# Editing a nanobody against an Aha1-like domain

The starting design was a 119-residue nanobody against a Streptomycetaceae protein annotated as Activator of Hsp90 ATPase homologue 1/2-like C-terminal domain-containing protein.

Target: MDTVTLERRIAARPETVFGFLDDREKWLSWMGADGSFSFEPGGSYRTRVTGQSVASGRFITVDPHRRVVFSWGWESGPLLVPPGSSTIEITLAPTPEGTLLRLIHSGLPSTEACEAHAESWQHYVDRLATRAEGGDPGPDPWLRDGPENGRDPSAG

Starting nanobody: DVQLVESGGGLVQAGGSLRLSCAASGFTFGDYVTYWGRQAPGKGREWVSGISANGETTAYASSVKGRFTISRDNAKNTLYLQMNNLKPEDTALYYCARGNGGRFGFAYWGQGTQVTVSS

Backbone model:
């Protein structure tokens, strides 16, 4: 089983950053188009993260301003990471400049899953940091429907 | 054309250090997540480390966390990997790669640079 660890320094207090992890509208301001969330241990969540991809799972730990742990998986898709099969832990440590966010995604079954989720979390954590610092990351290009798929340079 | 060209590999004794570079061209480098992977002889591909487009979020496989440091210089279109406290099990062909913009199953990668760690 492979684990991905991300770190990001955020110029905001842990209380401010955590507010984007325990409120539906604030969560959706950095990740996802729509969703339902019960932000409590044992509470379920389900969110449409991209135009076609739905993630779901359950919160395991909700420790205000410090830590949230939830299971994670995709309800369909090529990576075969079903709901409940992986775990995300986000910790927020205070720093003189704000917060050090650490994200650990564990239980990933393959190199391909690690690559995809590392890229995805780097994208979304950057958006979270921008929101928490009081900025606007703009529309998420990963939510867009349309012809961008036909112009993807990775197909070349 | 998208091109990624790695350099900086070589032979080093266990406990030593190397710094890898990856020169990128053919795309807007600062718009993409980039990462390092490696492949040891007779083994499958292993993801090693990634860095967000603006360089502020980094990610590491557990096997290298604390020993390797990824960085990028968007003005020079260059990705780096500082590898410290190298172990024989770090011996591999190291390649850099560009993320696929959120699409599964696609990546561009270079031909790689060999790192060999002797005991």
């Amino acid at each position: 089983m492979d684990t991905v660890t991300l770190e990001r320094r955020i110029a905001a207090r842990p209380e401010t950053v955590f507010g984007f992890l325990d409120d539906r509208e604030k969560w959706l301001s950095w990740m996802g188009a729509d969703g339902s969330f019960s932000f409590e241990p044992g509470g379920s969540y389900r969110t449409r993260v991209t135009g076609q991809s739905v993630a779901s799972g359950r919160f395991i730990t909700v420790d205000p301003h410090r830590r949230v742990v939830f299971s994670w998986g995709w309800e369909s898709g090529p990576l075969l990471v079903p709901p409940g099969s992986s775990t995300i832990e986000i910790t927020l440590a205070p720093t003189p400049e704000g917060t050090l966010l650490r994200l650990i995604h564990s239980g990933l079954p393959s190199t391909e899953a690690c690559e995809a989720h590392a890229e995805s979390w780097q994208h979304y954590v950057d958006r979270l940091a921008t929101r928490a610092e009081g900025g606007d990351p703009g529309p998420d290009p990963w939510l867009r429907d349309g012809p961008e798929n036909g112009r993807d340079p990775s197909a070349g | 054309d998208v091109q990624l060209v790695e350099s900086g590999g070589g032979l080093v004794q266990a406990g030593g250090s190397l710094r890898l570079s990856c020169a990128a061209s053919g795309f807007t480098f600062g718009d993409y997540v980039t990462y390092w992977g490696r492949q040891a002889p007779g083994k499958g591909r292993e993801w090693v480390s990634g860095i967000s487009a603006n360089g502020e979020t980094t990610a590491y496989a557990s096997s290298v966390k604390g020993r390797f440091t990824i960085s990028r210089d968007n003005a020079k279109n260059t990705l780096y990997l500082q590898m410290n406290n190298l172990k024989p099990e770090d011996t591999a062909l190291y390649y850099c790669a560009r993320g696929n913009g959120g699409r599964f199953g696609f990546a561009y990668w270079g031909q790689g640079t060999q790192v060999t760690v002797s005991s």

Numbering is sequential along each chain. The nanobody lay along a target strand, its Thr58 and Tyr60 making backbone hydrogen bonds with target Glu7 and Thr5. Binder Val33, Tyr35, Arg45, Trp47 and Thr57 covered the neighbouring helical surface, from target Thr111 to Asp126. In CDR3, the backbone of residues 100 to 102 hydrogen-bonded to target Glu119, while Phe104 rested on target loop residues Pro78 and Leu79.

All structures and effects here come from a computer model's predictions, not from measurements. Each mutant was built on and compared with the best design so far, called the baseline.

## Arg98→Val and Tyr108→His

The Arg98→Val and Tyr108→His changes hurt predicted binding. Both original CDR3 residues had only grazed target Pro153 and Ser154, and the mutant could not be placed reliably. Such light contacts explain little, though either residue may have supported the loop's shape.

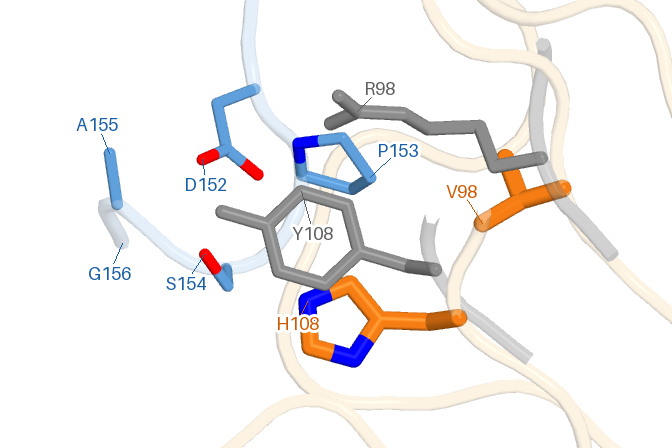
Arg98→Val and Tyr108→His near target Pro153 and Ser154, with old side chains gray, new ones orange and target residues blue. The close-ups each come from a single predicted structure, whose polar contacts are dashed; the discussion ignores those that don't recur across predictions.

## Gly50→Arg and Asn54→His

Introducing Gly50→Arg and Asn54→His greatly decreased predicted affinity. Binder Gly50 had made a backbone hydrogen bond to target Gln122, whereas Asn54 hardly reached target Asp126. No dependable pose emerged. Arginine may have crowded the helix, but the edits were not separated.

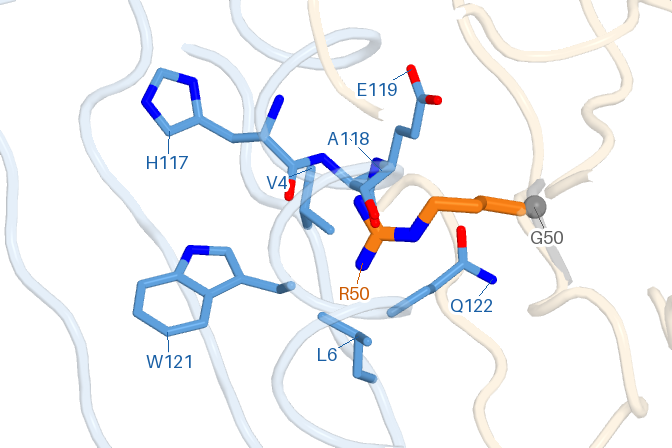
Gly50→Arg near target Ala118 and Gln122, with the mutant laid onto the earlier pose.

## Arg103→Trp

Relative to the baseline, Arg103→Trp made the predicted interaction much stronger. Arginine had lain against target Asp152. Tryptophan instead entered a largely aromatic pocket that included target Val49, Trp72, Trp74, His117, Trp121 and Tyr124, where burying a large ring was plausibly favourable. Binder Phe104 also gained target Thr50, Ser53 and Trp74, although Gly102 lost its bond to target Glu119. This mutant became the baseline.

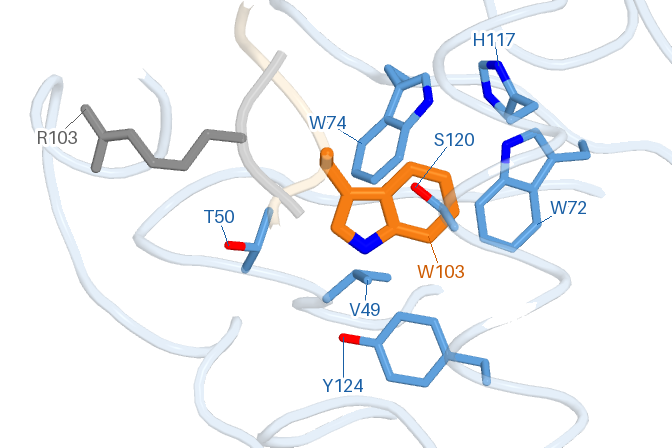
Arg103→Trp among target Trp72, Trp74, His117 and Tyr124, with the old binder laid onto the new pose.

## Glu56→Leu and Thr57→Ser

Together, Glu56→Leu and Thr57→Ser were about neutral for predicted binding. Leucine still leaned on target Arg8 but could not keep glutamate's salt bridge. Serine retained hydrogen bonds to target Gln122 and Asp126 and added one to Arg8, while giving up packing against Leu6, Arg8 and Val125. The pair was not kept.

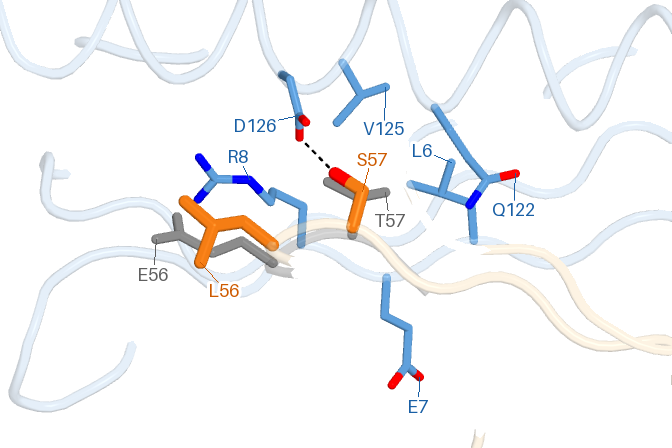
Glu56→Leu and Thr57→Ser beside target Leu6, Arg8, Gln122 and Asp126.

## Glu56→Gly and Phe104→Leu

Introducing Glu56→Gly and Phe104→Leu sharply lowered expected affinity. Glycine, lacking a side chain, lost both the packing and the salt bridge with target Arg8. Leucine touched target Pro78 and Asn149 but let go of Thr50, Ser53, Trp74 and Leu79. Either loss could have mattered.

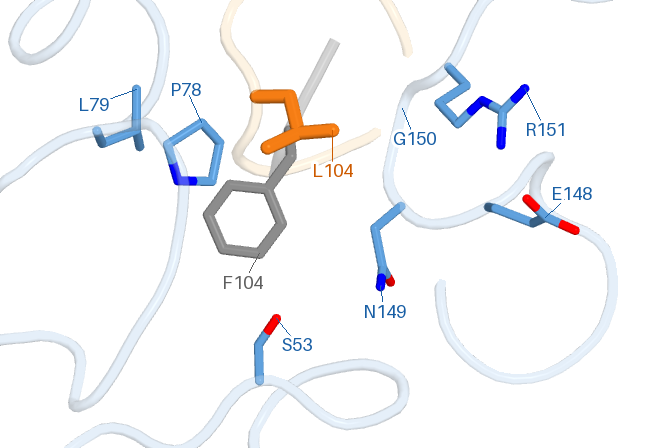
Phe104→Leu near target Pro78, Leu79 and Asn149.

## Phe104→Leu and Phe106→Leu

Compared with the baseline, Phe104→Leu with Phe106→Leu made the modelled interaction much weaker. Binder Leu104 reached only target Pro78 and Pro147. Phe106 had lain against target Arg151 and Asp152, but its replacement found no consistent partner. Removing both rings apparently left CDR3 less well seated.

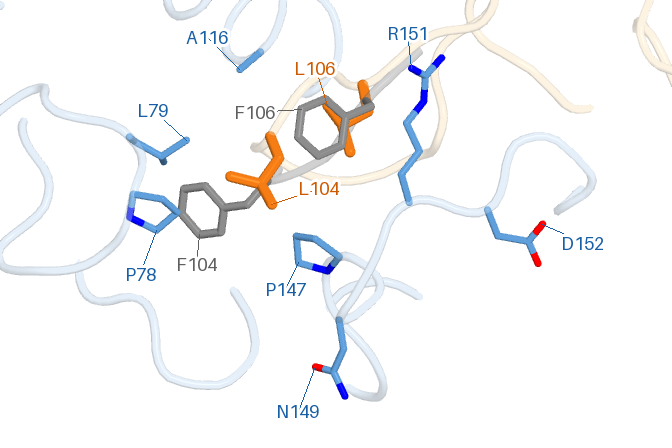
Phe104→Leu and Phe106→Leu near target Pro78, Pro147, Arg151 and Asp152.

## Ser52→Asp and Glu56→Asp

The Ser52→Asp and Glu56→Asp changes badly hurt predicted binding. Target Asp126 lost its hydrogen bonds from binder Ser52 and Thr57 and now faced two nearby carboxylates, making repulsion a likely cause. The shorter acid at binder position 56 also lost the salt bridge to target Arg8.

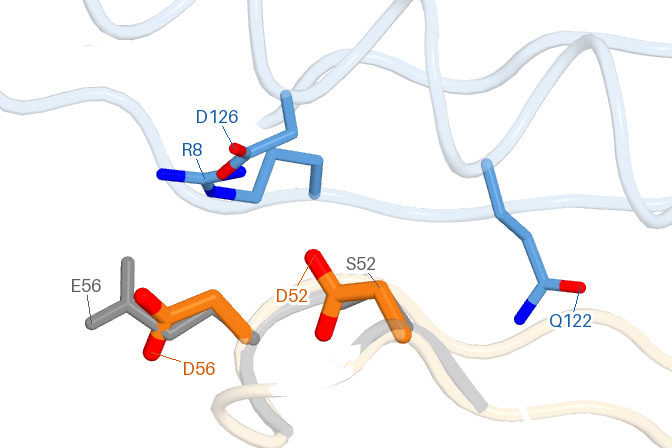
Ser52→Asp and Glu56→Asp beside target Arg8, Gln122 and Asp126.

## Asn100→Asp

Introducing Asn100→Asp decreased computed affinity. The backbone bond to target Glu119 survived, but binder Gly101 lost its bond to target Trp142 and Phe104 left target Thr50. An added negative charge probably suited this acidic part of the target poorly.

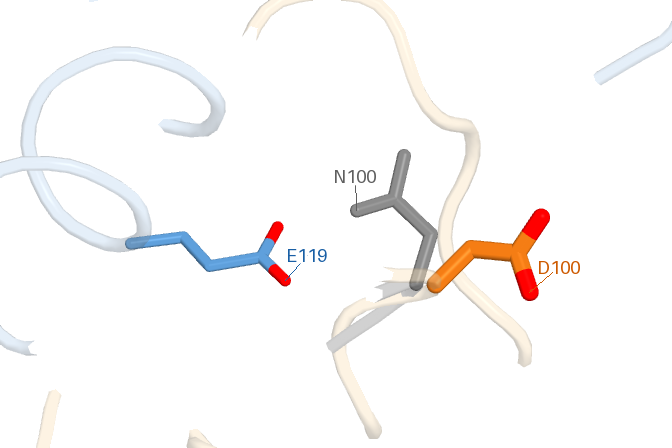
Asn100→Asp beside target Glu119.

## Gly50→Glu

Against the baseline, Gly50→Glu made the predicted interaction far weaker. Glycine had sat close enough to bond to target Gln122 through its backbone, and the mutant had no trustworthy placement. Since mutants with either charge here fared badly, lack of room was the simplest inference.

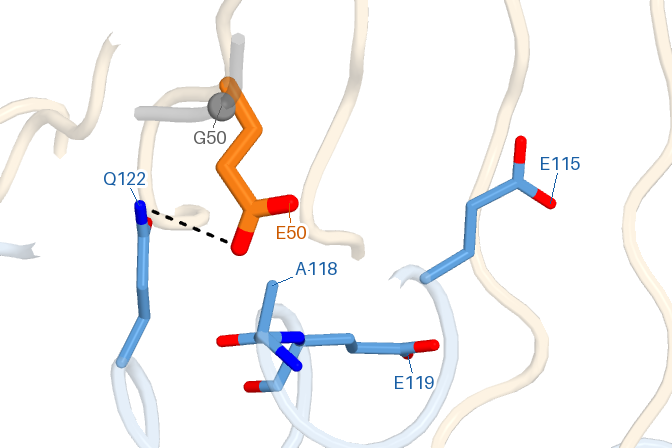
Gly50→Glu near target Glu115, Ala118, Glu119 and Gln122.

## Ser52→Tyr

The Ser52→Tyr change hurt predicted binding severely. Tyrosine lay against target Gln122, His123 and Asp126 and hydrogen-bonded to His123. However, Asp126 traded its bonds from binder Ser52 and Thr57 for one from Asn54, and binder Trp103 lost target Trp72 and Trp121. The bulky ring may have gained local contacts by shifting the wider interface.

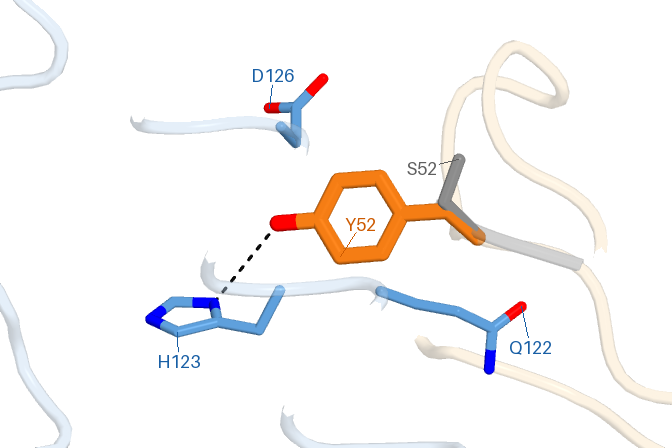
Ser52→Tyr beside target Gln122, His123 and Asp126.

## Gly101→Val

Putting Gly101→Val into the binder greatly reduced predicted affinity. Glycine's backbone had bonded to target Glu119 and Trp142, and with valine the pose became uncertain. A branched side chain probably could not fit the space or adopt the same backbone turn.

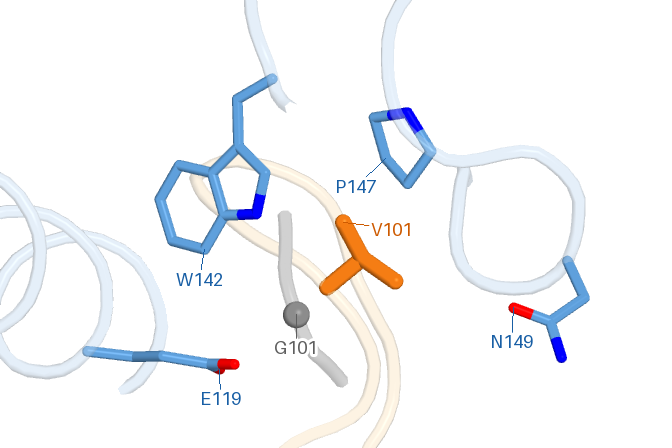
Gly101→Val near target Glu119 and Trp142.

## Trp103→Leu

Relative to the baseline, Trp103→Leu weakened the computed interaction greatly. Leucine touched only target Trp74, Ala116 and Ser120, leaving most of tryptophan's partners behind. Binder Gly102 regained its bond to target Glu119, but a smaller hydrophobic group seemed unable to fill the pocket.

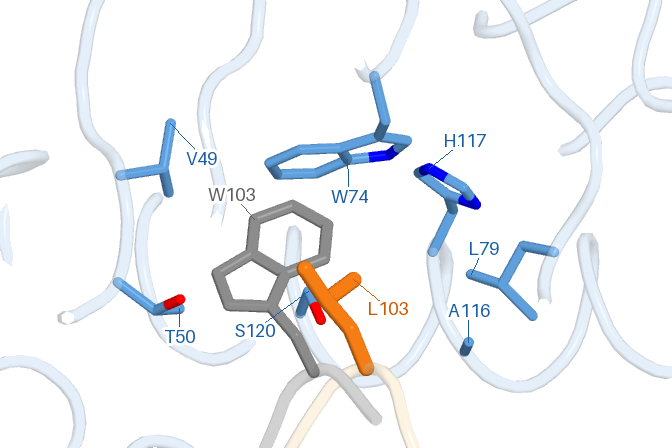
Trp103→Leu near target Trp74, Ala116 and Ser120.

## Thr57→Ser

On its own, Thr57→Ser was very damaging to predicted binding. Hydrogen bonds to target Gln122 and Asp126 remained, but packing against Leu6, Arg8 and Val125 disappeared, pointing to a role for threonine's methyl group. The same edit had been neutral alongside Glu56→Leu, which suggested that leucine had compensated.

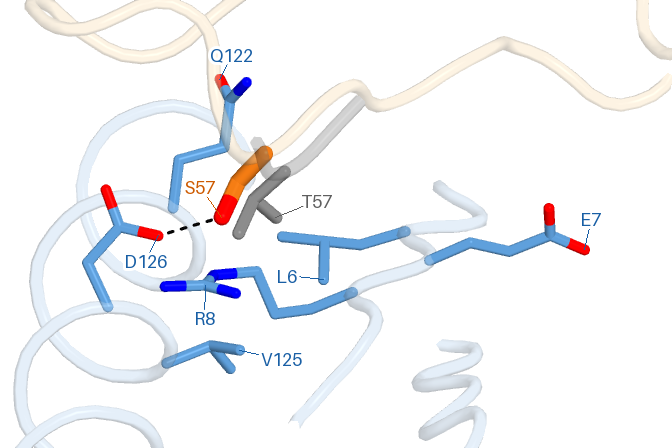
Thr57→Ser among target Leu6, Arg8, Val125 and Asp126.

## Val33→Tyr and Glu56→Trp

Introducing Val33→Tyr and Glu56→Trp increased predicted affinity. Tyrosine kept valine's partners, target Glu119 and Gln122, while tryptophan lay against target Arg8 without a salt bridge. Binder Ser62 gained a backbone bond to target Thr3, and Ser52 lost its bond to target Asp126. The larger side chains may have covered the surface better, but neither could be credited alone. Both were carried forward.

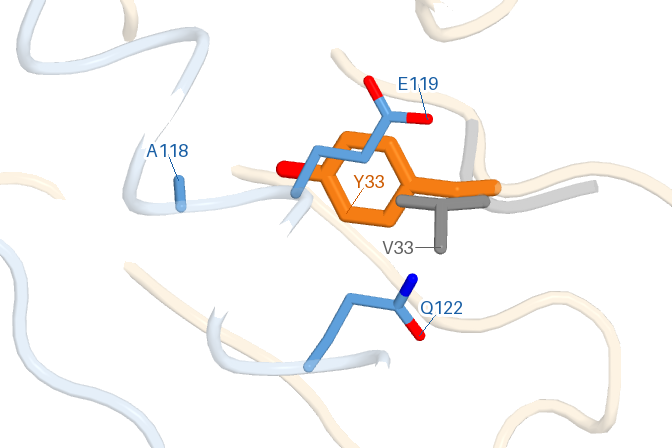
Val33→Tyr beside target Ala118, Glu119 and Gln122.

## Asn100→Ile

Relative to the new baseline, Asn100→Ile left the modelled interaction about as strong. Isoleucine kept the backbone bond to target Glu119, added another to Arg151 and touched Ala116. This fitted a position that worked mainly through its backbone and tolerated an uncharged replacement. Asn100 stayed.

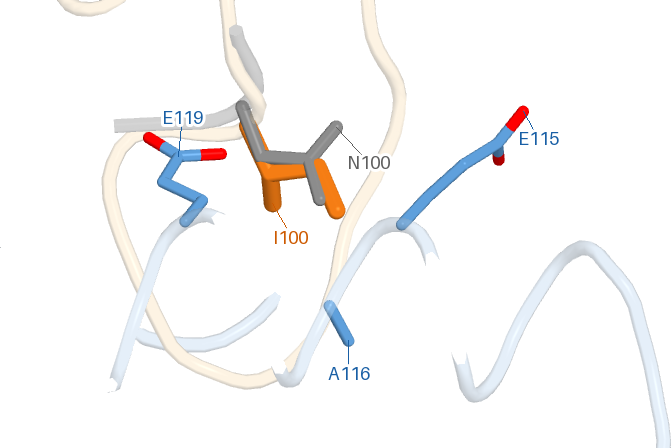
Asn100→Ile near target Ala116 and Glu119.

## Trp103→Arg and Phe104→Leu

The combined Trp103→Arg and Phe104→Leu change helped predicted binding and became the baseline. Arginine left the aromatic pocket for target Asp152, while leucine held target Pro78 and Leu79. Binder Gly102 recovered its bond to target Glu119, and Gly101 lost its bond to target Trp142.

The contacts did not readily explain this, given tryptophan's earlier advantage. Leu104 had previously appeared only beside Trp103, and positions 33 and 56 had since changed, so the loop's preferences probably depended on context.

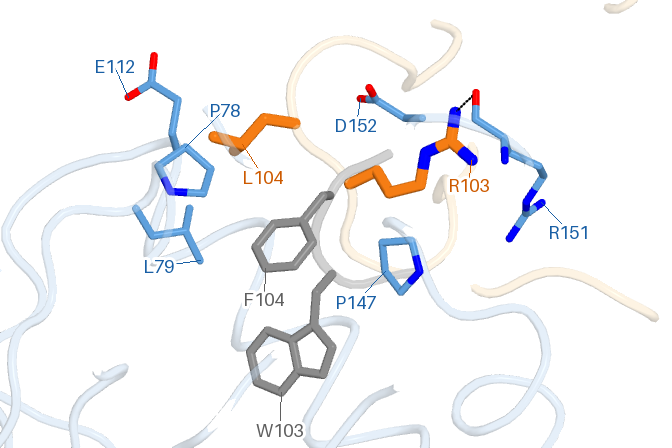
Trp103→Arg and Phe104→Leu near target Pro78, Leu79 and Asp152, with the old binder laid onto the new pose.

## Tyr33→His and Arg103→Tyr

Introducing Tyr33→His and Arg103→Tyr steeply decreased expected affinity. Histidine kept target Glu119 but exchanged Gln122 for His123. Binder Tyr103 settled on target Arg151 and Pro153, outside the aromatic pocket, and Leu104 lost target Pro78. Either edit could have been responsible.

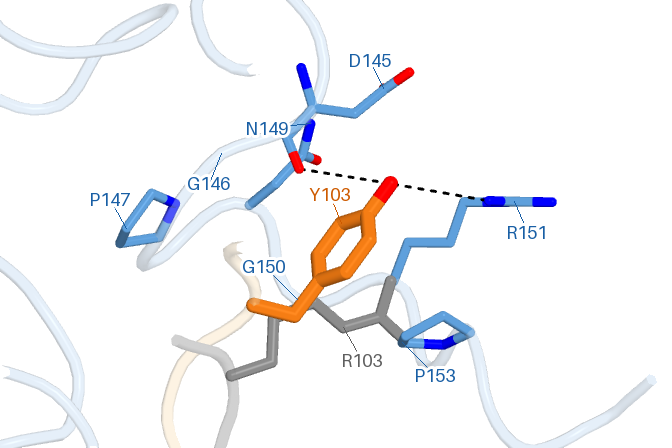
Arg103→Tyr near target Asn149, Arg151 and Pro153.

## Trp56→Leu

Compared with the baseline, Trp56→Leu made the predicted interaction stronger, and it was kept. Both side chains rested on target Arg8, so the contacts did not reveal why. Leucine may have fitted more easily along the aliphatic part of arginine, consistent with its apparent rescue of Thr57→Ser.

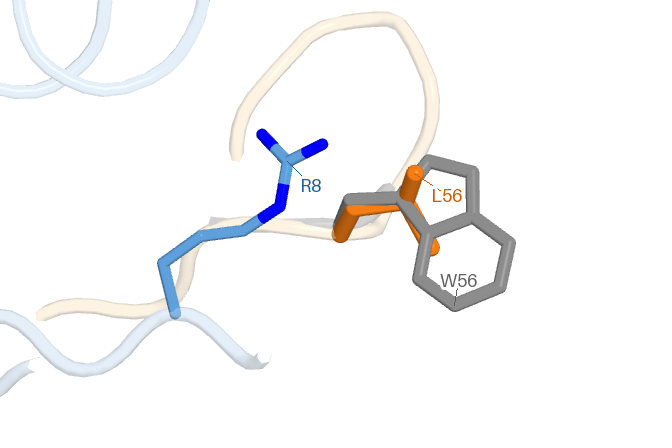
Trp56→Leu beside target Arg8.

## The resulting design

The best design overall carried Val33→Tyr, Glu56→Leu and Phe104→Leu, with position 103 back at arginine, now against target Asn149. Its interface was modelled with confidence, and its predicted binding was far better than the starting design's.

Final nanobody: DVQLVESGGGLVQAGGSLRLSCAASGFTFGDYYTYWGRQAPGKGREWVSGISANGLTTAYASSVKGRFTISRDNAKNTLYLQMNNLKPEDTALYYCARGNGGRLGFAYWGQGTQVTVSS

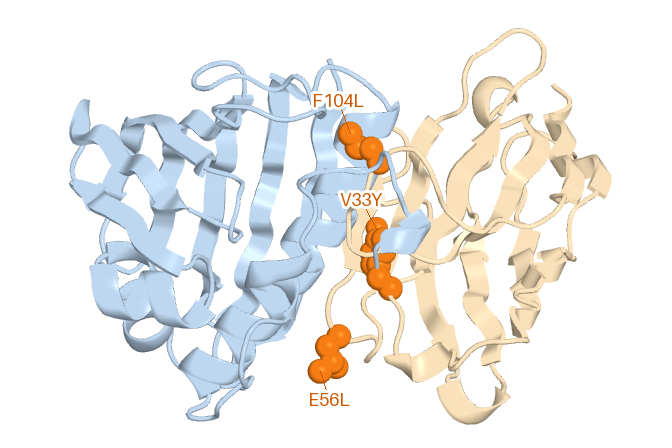
The final complex, with the target pale blue, the binder pale orange and side chains that differ from the start as orange spheres.

## What this target wants from a binder

The predictions favoured a binder spanning the target's strand and helix. Binder Thr58 and Tyr60 paired with the strand, Tyr35, Arg45 and Trp47 gathered around target Glu115, and the backbone of residues 100 to 102 held target Glu119. Of these positions, only 100 and 101 were edited.

In CDR2, they favoured leucine at 56 against target Arg8, where a salt bridge was dispensable, and threonine at 57, which combined packing with a hydrogen bond to target Asp126. Tyrosine at binder position 33 sat well over the helix, though its contribution was never isolated.

CDR3 had two favourable arrangements: Trp103 in the aromatic pocket with Phe104 beside it, or Arg103 outside it with Leu104 on target Pro78 and Leu79. The second was preferred with Tyr33 and Trp56 present, so positions 103 and 104 are best judged together.

The predictions argued against replacing the binder's Gly50 or Gly101, putting bulk at position 52, and adding acidic side chains near target Glu119 or Asp126.